Reading a nanobody interface on a Roadblock/LAMTOR2 domain

An isoleucine sits in a loop between an aspartate and a proline on the target, a Roadblock/LAMTOR2 domain-containing protein from Prostigmata mites. The binder is a nanobody, with both chains numbered sequentially. Every structure and change in binding here comes from computation, not experiment.

Target: MNKFPPTMSLSEELRRDLNHLINTTEGLQAILITDRDGIPIIKATTDRPPELSLKPNFLLSTGIACEQASKLGSGRCKTITCLYDTFQIIHFNHQPIMITLIASEEANTGFLLSLESQFDPILSPLKKIVHVK

Starting nanobody: QVQLVESGGGLVQAGGSLRLSCAASGSITDLHMMGWYRQAPGKQREVVATSTTGFEPGYADSVKGRFTISRDNDKNTVDLQMNNLKPEDTADYYCRALEFVSSYGLANYWGQGTQVTVSS

Each design edits the working design, the best so far, and is compared with it. Edits always refer to the binder.

What follows from S103E and Y104I in CDR3? S103 hydrogen-bonds to target E13, while Y104 touches target L14, D17, I122, P125 and L126. Predicted affinity is about level, so neither edit is kept. E103 has no stable partner and I104 lies against target V130. Binder F100 and L106 gain contacts, perhaps offsetting the losses.

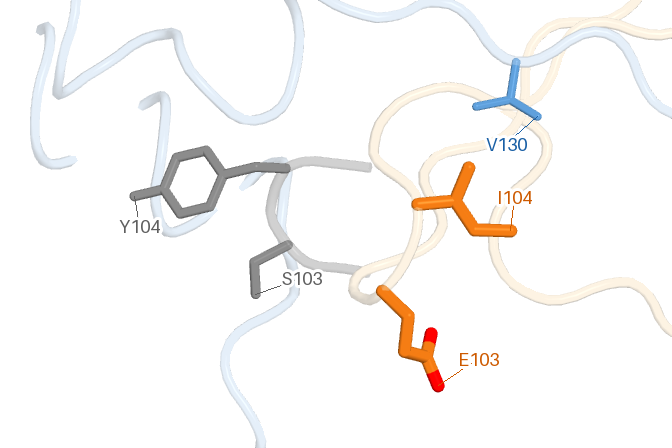
Y104I and S103E near target V130, with the old binder overlaid on the new pose, old side chains gray, new ones orange and target residues blue. Only one of the repeated predictions is pictured each time, with dashes for its possible hydrogen bonds; the text goes by what most predictions agree on, which may be fewer bonds.

How do T53I in CDR2 and S102G in CDR3 fare? T53 has no lasting contact, and S102 grazes target L10. The design outperforms the start in silico, and both edits carry forward. Neither new residue adds a contact, so the interface offers no clear explanation.

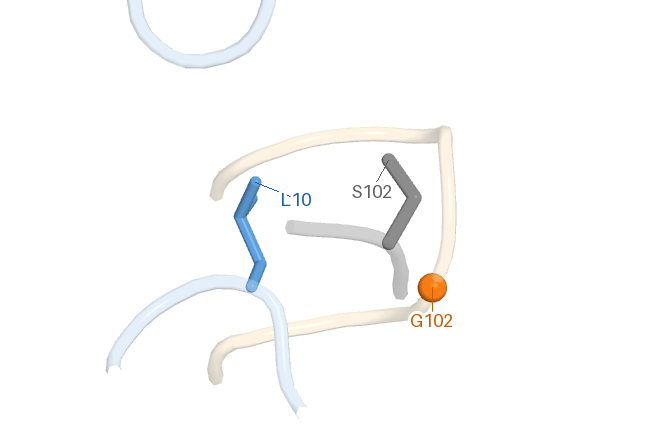
S102G beside target L10.

What about M33F in CDR1 with N108D in CDR3? M33 rests on target I39, and N108 hydrogen-bonds to target H131. Predicted affinity increases, making this the working design. F33 stays on I39, while D108 lies against H131 and pairs backbones with target V130. A rigid ring may cover the isoleucine better, though either edit could be responsible.

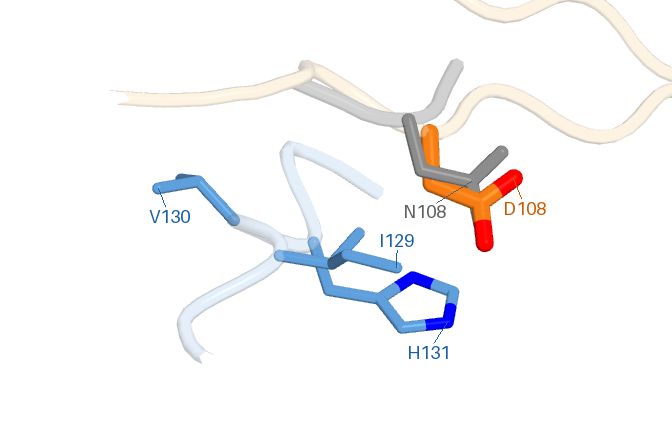
N108D with target I129, V130 and H131.

Does CDR2 accept T52V and P57E? T52 hydrogen-bonds to the backbone of target P40, and P57 brushes target P56. The pair is predicted to impair binding and is dropped. V52 still contacts P40 but lacks the hydroxyl for that bond, a plausible cost. E57 remains peripheral, though replacing proline may loosen the loop.

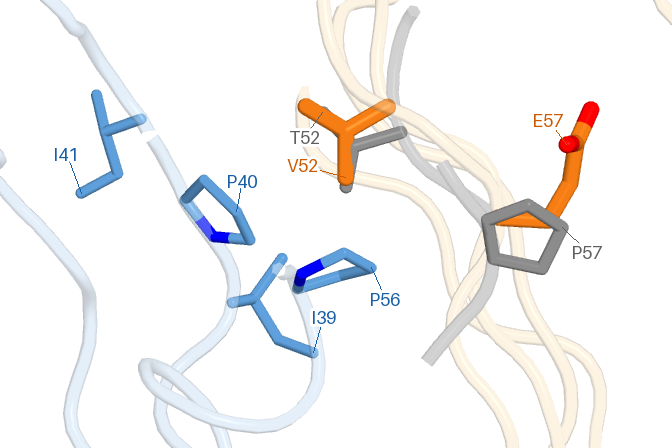
T52V and P57E near target I39, P40, I41 and P56.

What happens with P57V and L106V? P57 skims target P56, while L106 in CDR3 nestles against target I41 and L126 and pairs backbones with V130. This design scores far below the working design. V106 keeps the backbone bond but loses the packing, probably because valine is too short. V57 makes little contact, yet binder T52 loses its hydrogen bond, so CDR2 may contribute too.

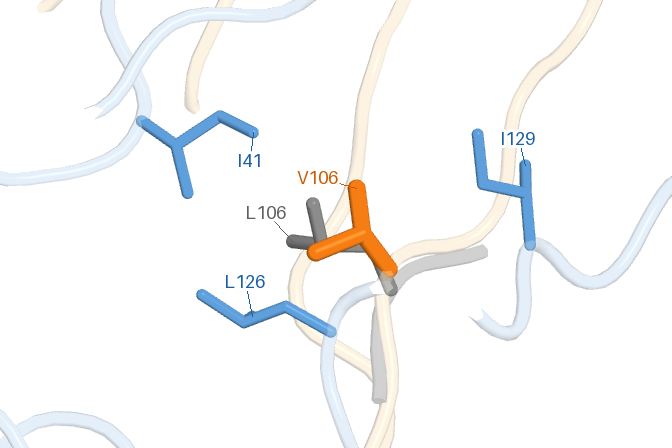
L106V with target I41, L126 and I129.

How does the interface respond to F33L and G54N? F33 covers target I39, and G54 in CDR2 just reaches target K43. Predicted affinity decreases sharply. L33 still meets I39 and N54 grazes target R15 and K43, but framework Y37 loses its hydrogen bond to target D37. The smaller leucine may seat the binder differently, or the turn may need glycine.

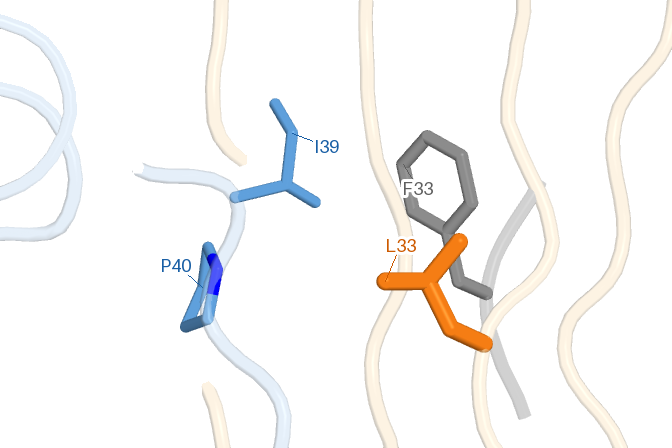
F33L beside target I39 and P40.

What comes of H32N in CDR1 and G102E? H32 hydrogen-bonds to the backbone of target I41, and G102 lies at the fringe by target L10. The edits are predicted to boost binding, and both join the working design. N32 preserves the bond, while E102 only brushes target S9 and L10. Binder D30, L106 and W110 gain contacts with target S11, I129 and H131, respectively, suggesting a snugger overall fit.

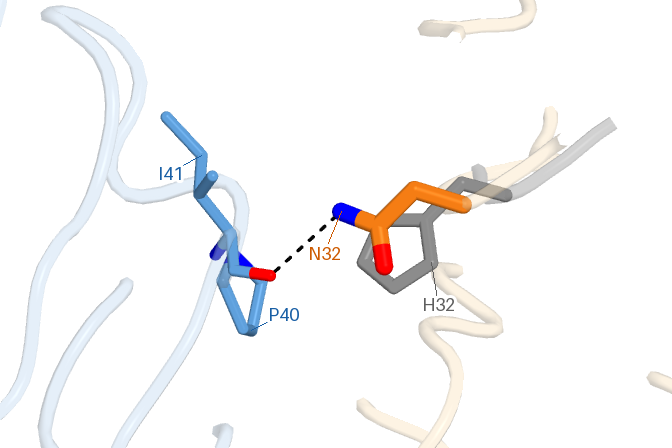
H32N with target P40 and I41.

Do the aromatic swaps F100W and Y104F matter? F100 in CDR3 sits among target L10, S11, L14, I41, I42 and L126, and Y104 now leans on target V130. Predicted binding is essentially unchanged, and the working design stands. Both new rings keep the same partners, suggesting that the hydrophobic patch has room for tryptophan and that the tyrosine hydroxyl is dispensable.

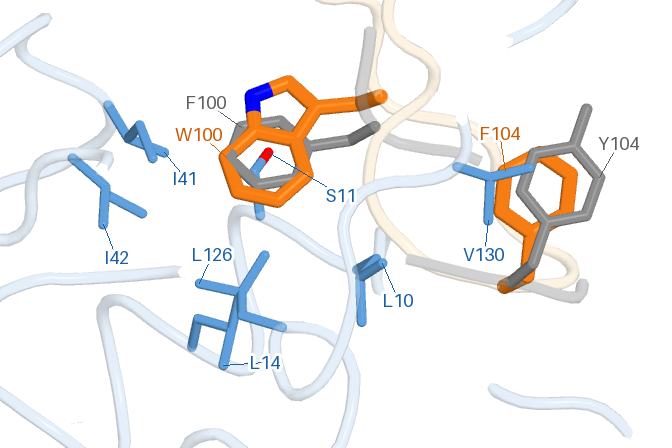
F100W and Y104F among target L10, S11, L14, I41, I42, L126 and V130.

Where do T52G and Y109F lead? T52 bonds to the target P40 backbone and contacts P40 and I41, while Y109 in CDR3 rests on target V132. The design underperforms badly in silico. F109 retains its contact, but G52 hardly reaches P40, and binder Y37 and R96 both let go of target D37. As with valine, the missing threonine hydroxyl is a likely cost, here compounded by lost packing.

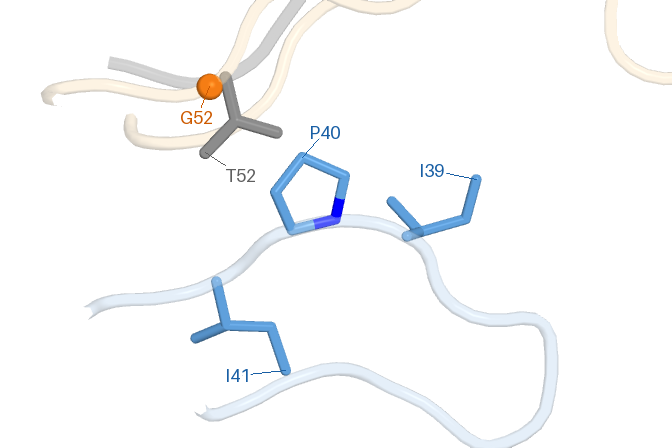
T52G near target I39, P40 and I41.

What is the effect of Y59S and D108L? Y59 in CDR2 bonds through its backbone to target N57. D108 touches target I129 and pairs backbones with V130 and V132. Predicted affinity decreases. The backbone bonds survive, but L108 trades I129 for target H131, and binder L106 leaves target I41. CDR3 may sit less well, although the lost tyrosine ring could also matter.

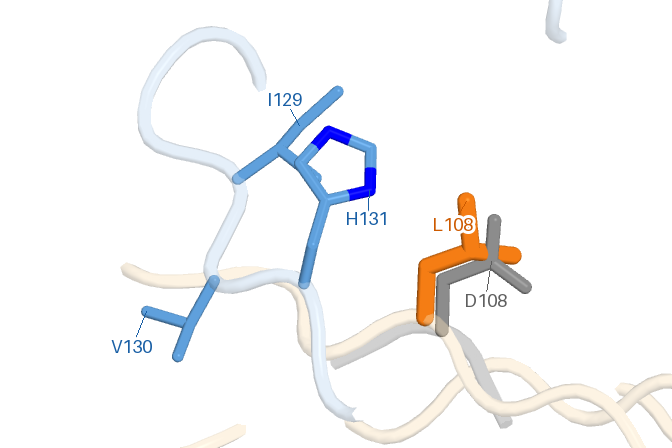
D108L with target I129, V130 and H131.

How do F55L and E56W play out in CDR2? F55 spans target P40, I42 and K43, and E56 touches target P56. The design scores well below the working design. L55 no longer reaches I42, W56 moves to target L54, and binder Y37 loses target D37 and I39. Less coverage at one position and more bulk at the next may shift the binder.

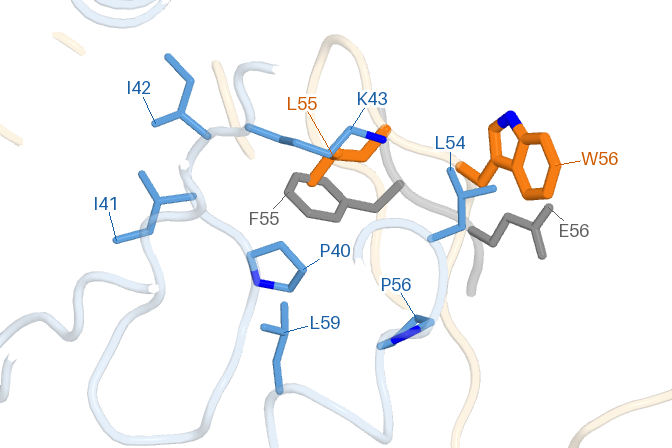
F55L and E56W near target P40, I42, K43, L54 and P56.

What results from P57L with R96H? P57 has only a glancing contact with target P56, while R96 in CDR3 forms salt bridges with target D35 and D37. The pair is predicted to diminish binding greatly. The nanobody adopts a different pose, with L57 on target P96 and H96 on target L10. Shorter and mostly uncharged, histidine is probably a poor partner for the aspartates, though the proline edit may share the blame.

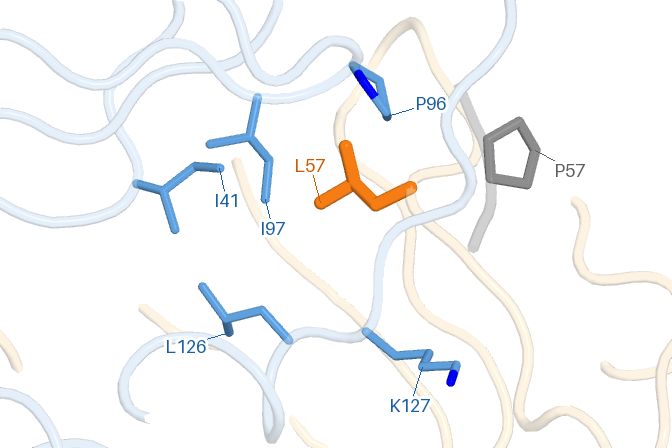
P57L near target I41, P96, I97, L126 and K127, with the old binder overlaid on the new pose.

And F55K with D108P? F55 lies across target P40, I42 and K43, and D108 pairs with the backbone of target V130 and V132. Predicted affinity decreases steeply, and no reliable pose emerges. Chemistry suggests two causes: lysine brings positive charge to a largely nonpolar spot beside K43, and proline lacks the amide hydrogen used in backbone pairing.

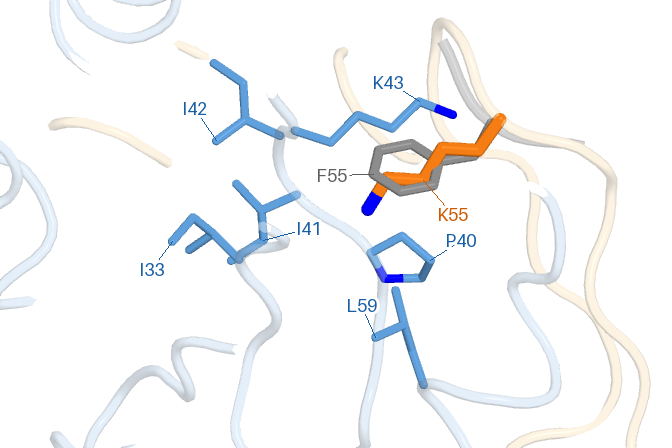
F55K overlaid on the working design's pose, near target I33, P40, I41, I42, K43 and L59.

What do F33H and the reversion I53T do? F33 contacts target I39, and I53 now grazes target R15. This design underperforms in silico. H33 remains on I39, T53 has no stable partner, and binder Y37 again loses target D37. With both leucine and histidine accompanying that loss, position 33 may prefer a large nonpolar ring.

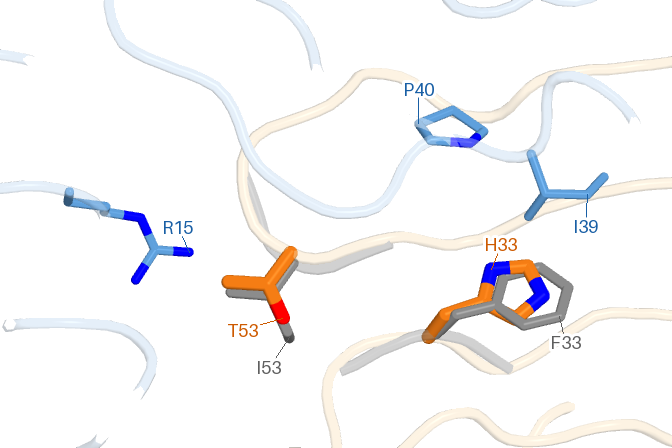
F33H and I53T near target R15, I39 and P40.

How do G58V in CDR2 and L98W in CDR3 compare? G58 lightly touches target P56, N57 and L60, as L98 does target D35, I39 and I129. They are predicted to impair binding severely. V58 presses on P56 and L60, and W98 on target D35, I39 and I41, but binder Y37 loses target D37 and I39. The added bulk may wedge the framework away.

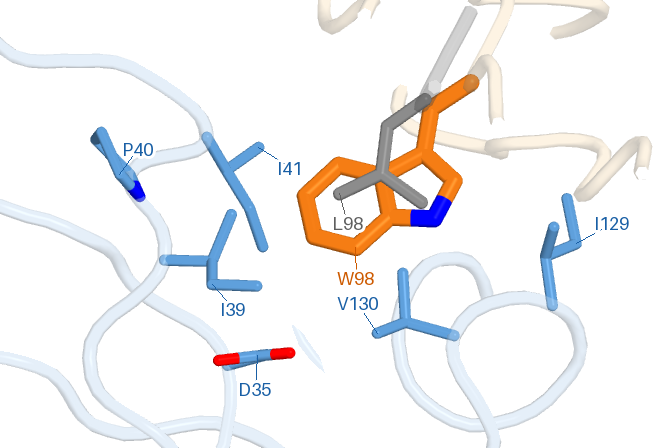
L98W among target D35, I39, P40, I41, I129 and V130.

What of P57A and F100P? P57 borders target P56, and F100 fills the patch between target L10, L14, I41, I42 and L126. The design scores far below the working design. A57 stays marginal, and P100 retains only L10, probably leaving the hydrophobic patch uncovered. Every design replacing binder P57 fares worse, but always with a second edit, so its role remains uncertain.

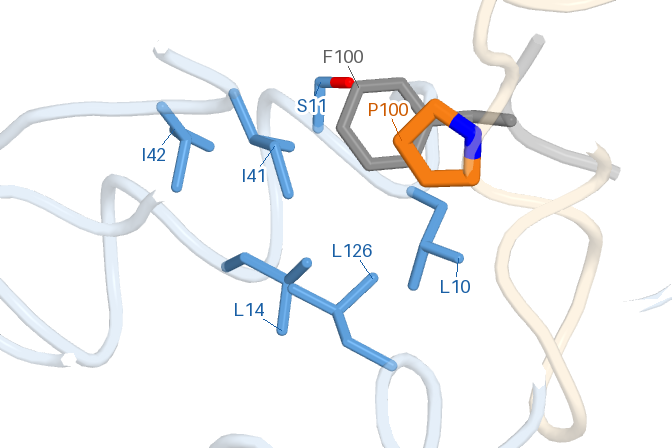
F100P with target L10, S11, L14, I41, I42 and L126.

The best design overall carries H32N, M33F, T53I, S102E (by way of glycine) and N108D. It scores far above the start, with a confidently modelled interface.

Its sequence: QVQLVESGGGLVQAGGSLRLSCAASGSITDLNFMGWYRQAPGKQREVVATSTIGFEPGYADSVKGRFTISRDNDKNTVDLQMNNLKPEDTADYYCRALEFVESYGLADYWGQGTQVTVSS

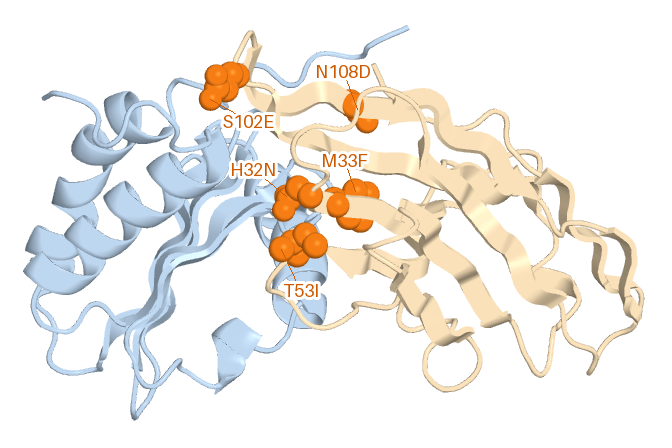
The final complex, with the target pale blue, the binder pale orange and side chains that differ from the start as orange spheres.

The predictions favor a binder that covers this target's hydrophobic patches and satisfies the polar groups beside them, though paired edits leave individual preferences tentative. Target L10, L14, I41, I42 and L126 suit a large aromatic at binder 100, with leucine nearby at 106. Target I39 and the P40, I42 and K43 surface suit phenylalanines at binder 33 and 55. Threonine at binder 52 and asparagine at 32 bond to the target backbone at P40 and I41. Target D35 and D37 pair with binder R96, supported by Y37, while target V130 and V132 take backbone bonds from CDR3, with aspartate favored at 108.

The predictions disfavor shrinking these hydrophobic side chains, removing the hydroxyl at binder 52 or the charge at 96, and placing lysine at 55 or proline at 100 or 108. They also argue for keeping binder P57 and against extra bulk at 54, 56, 58 and 98, especially where it accompanies the loss of binder Y37's hold on target D37.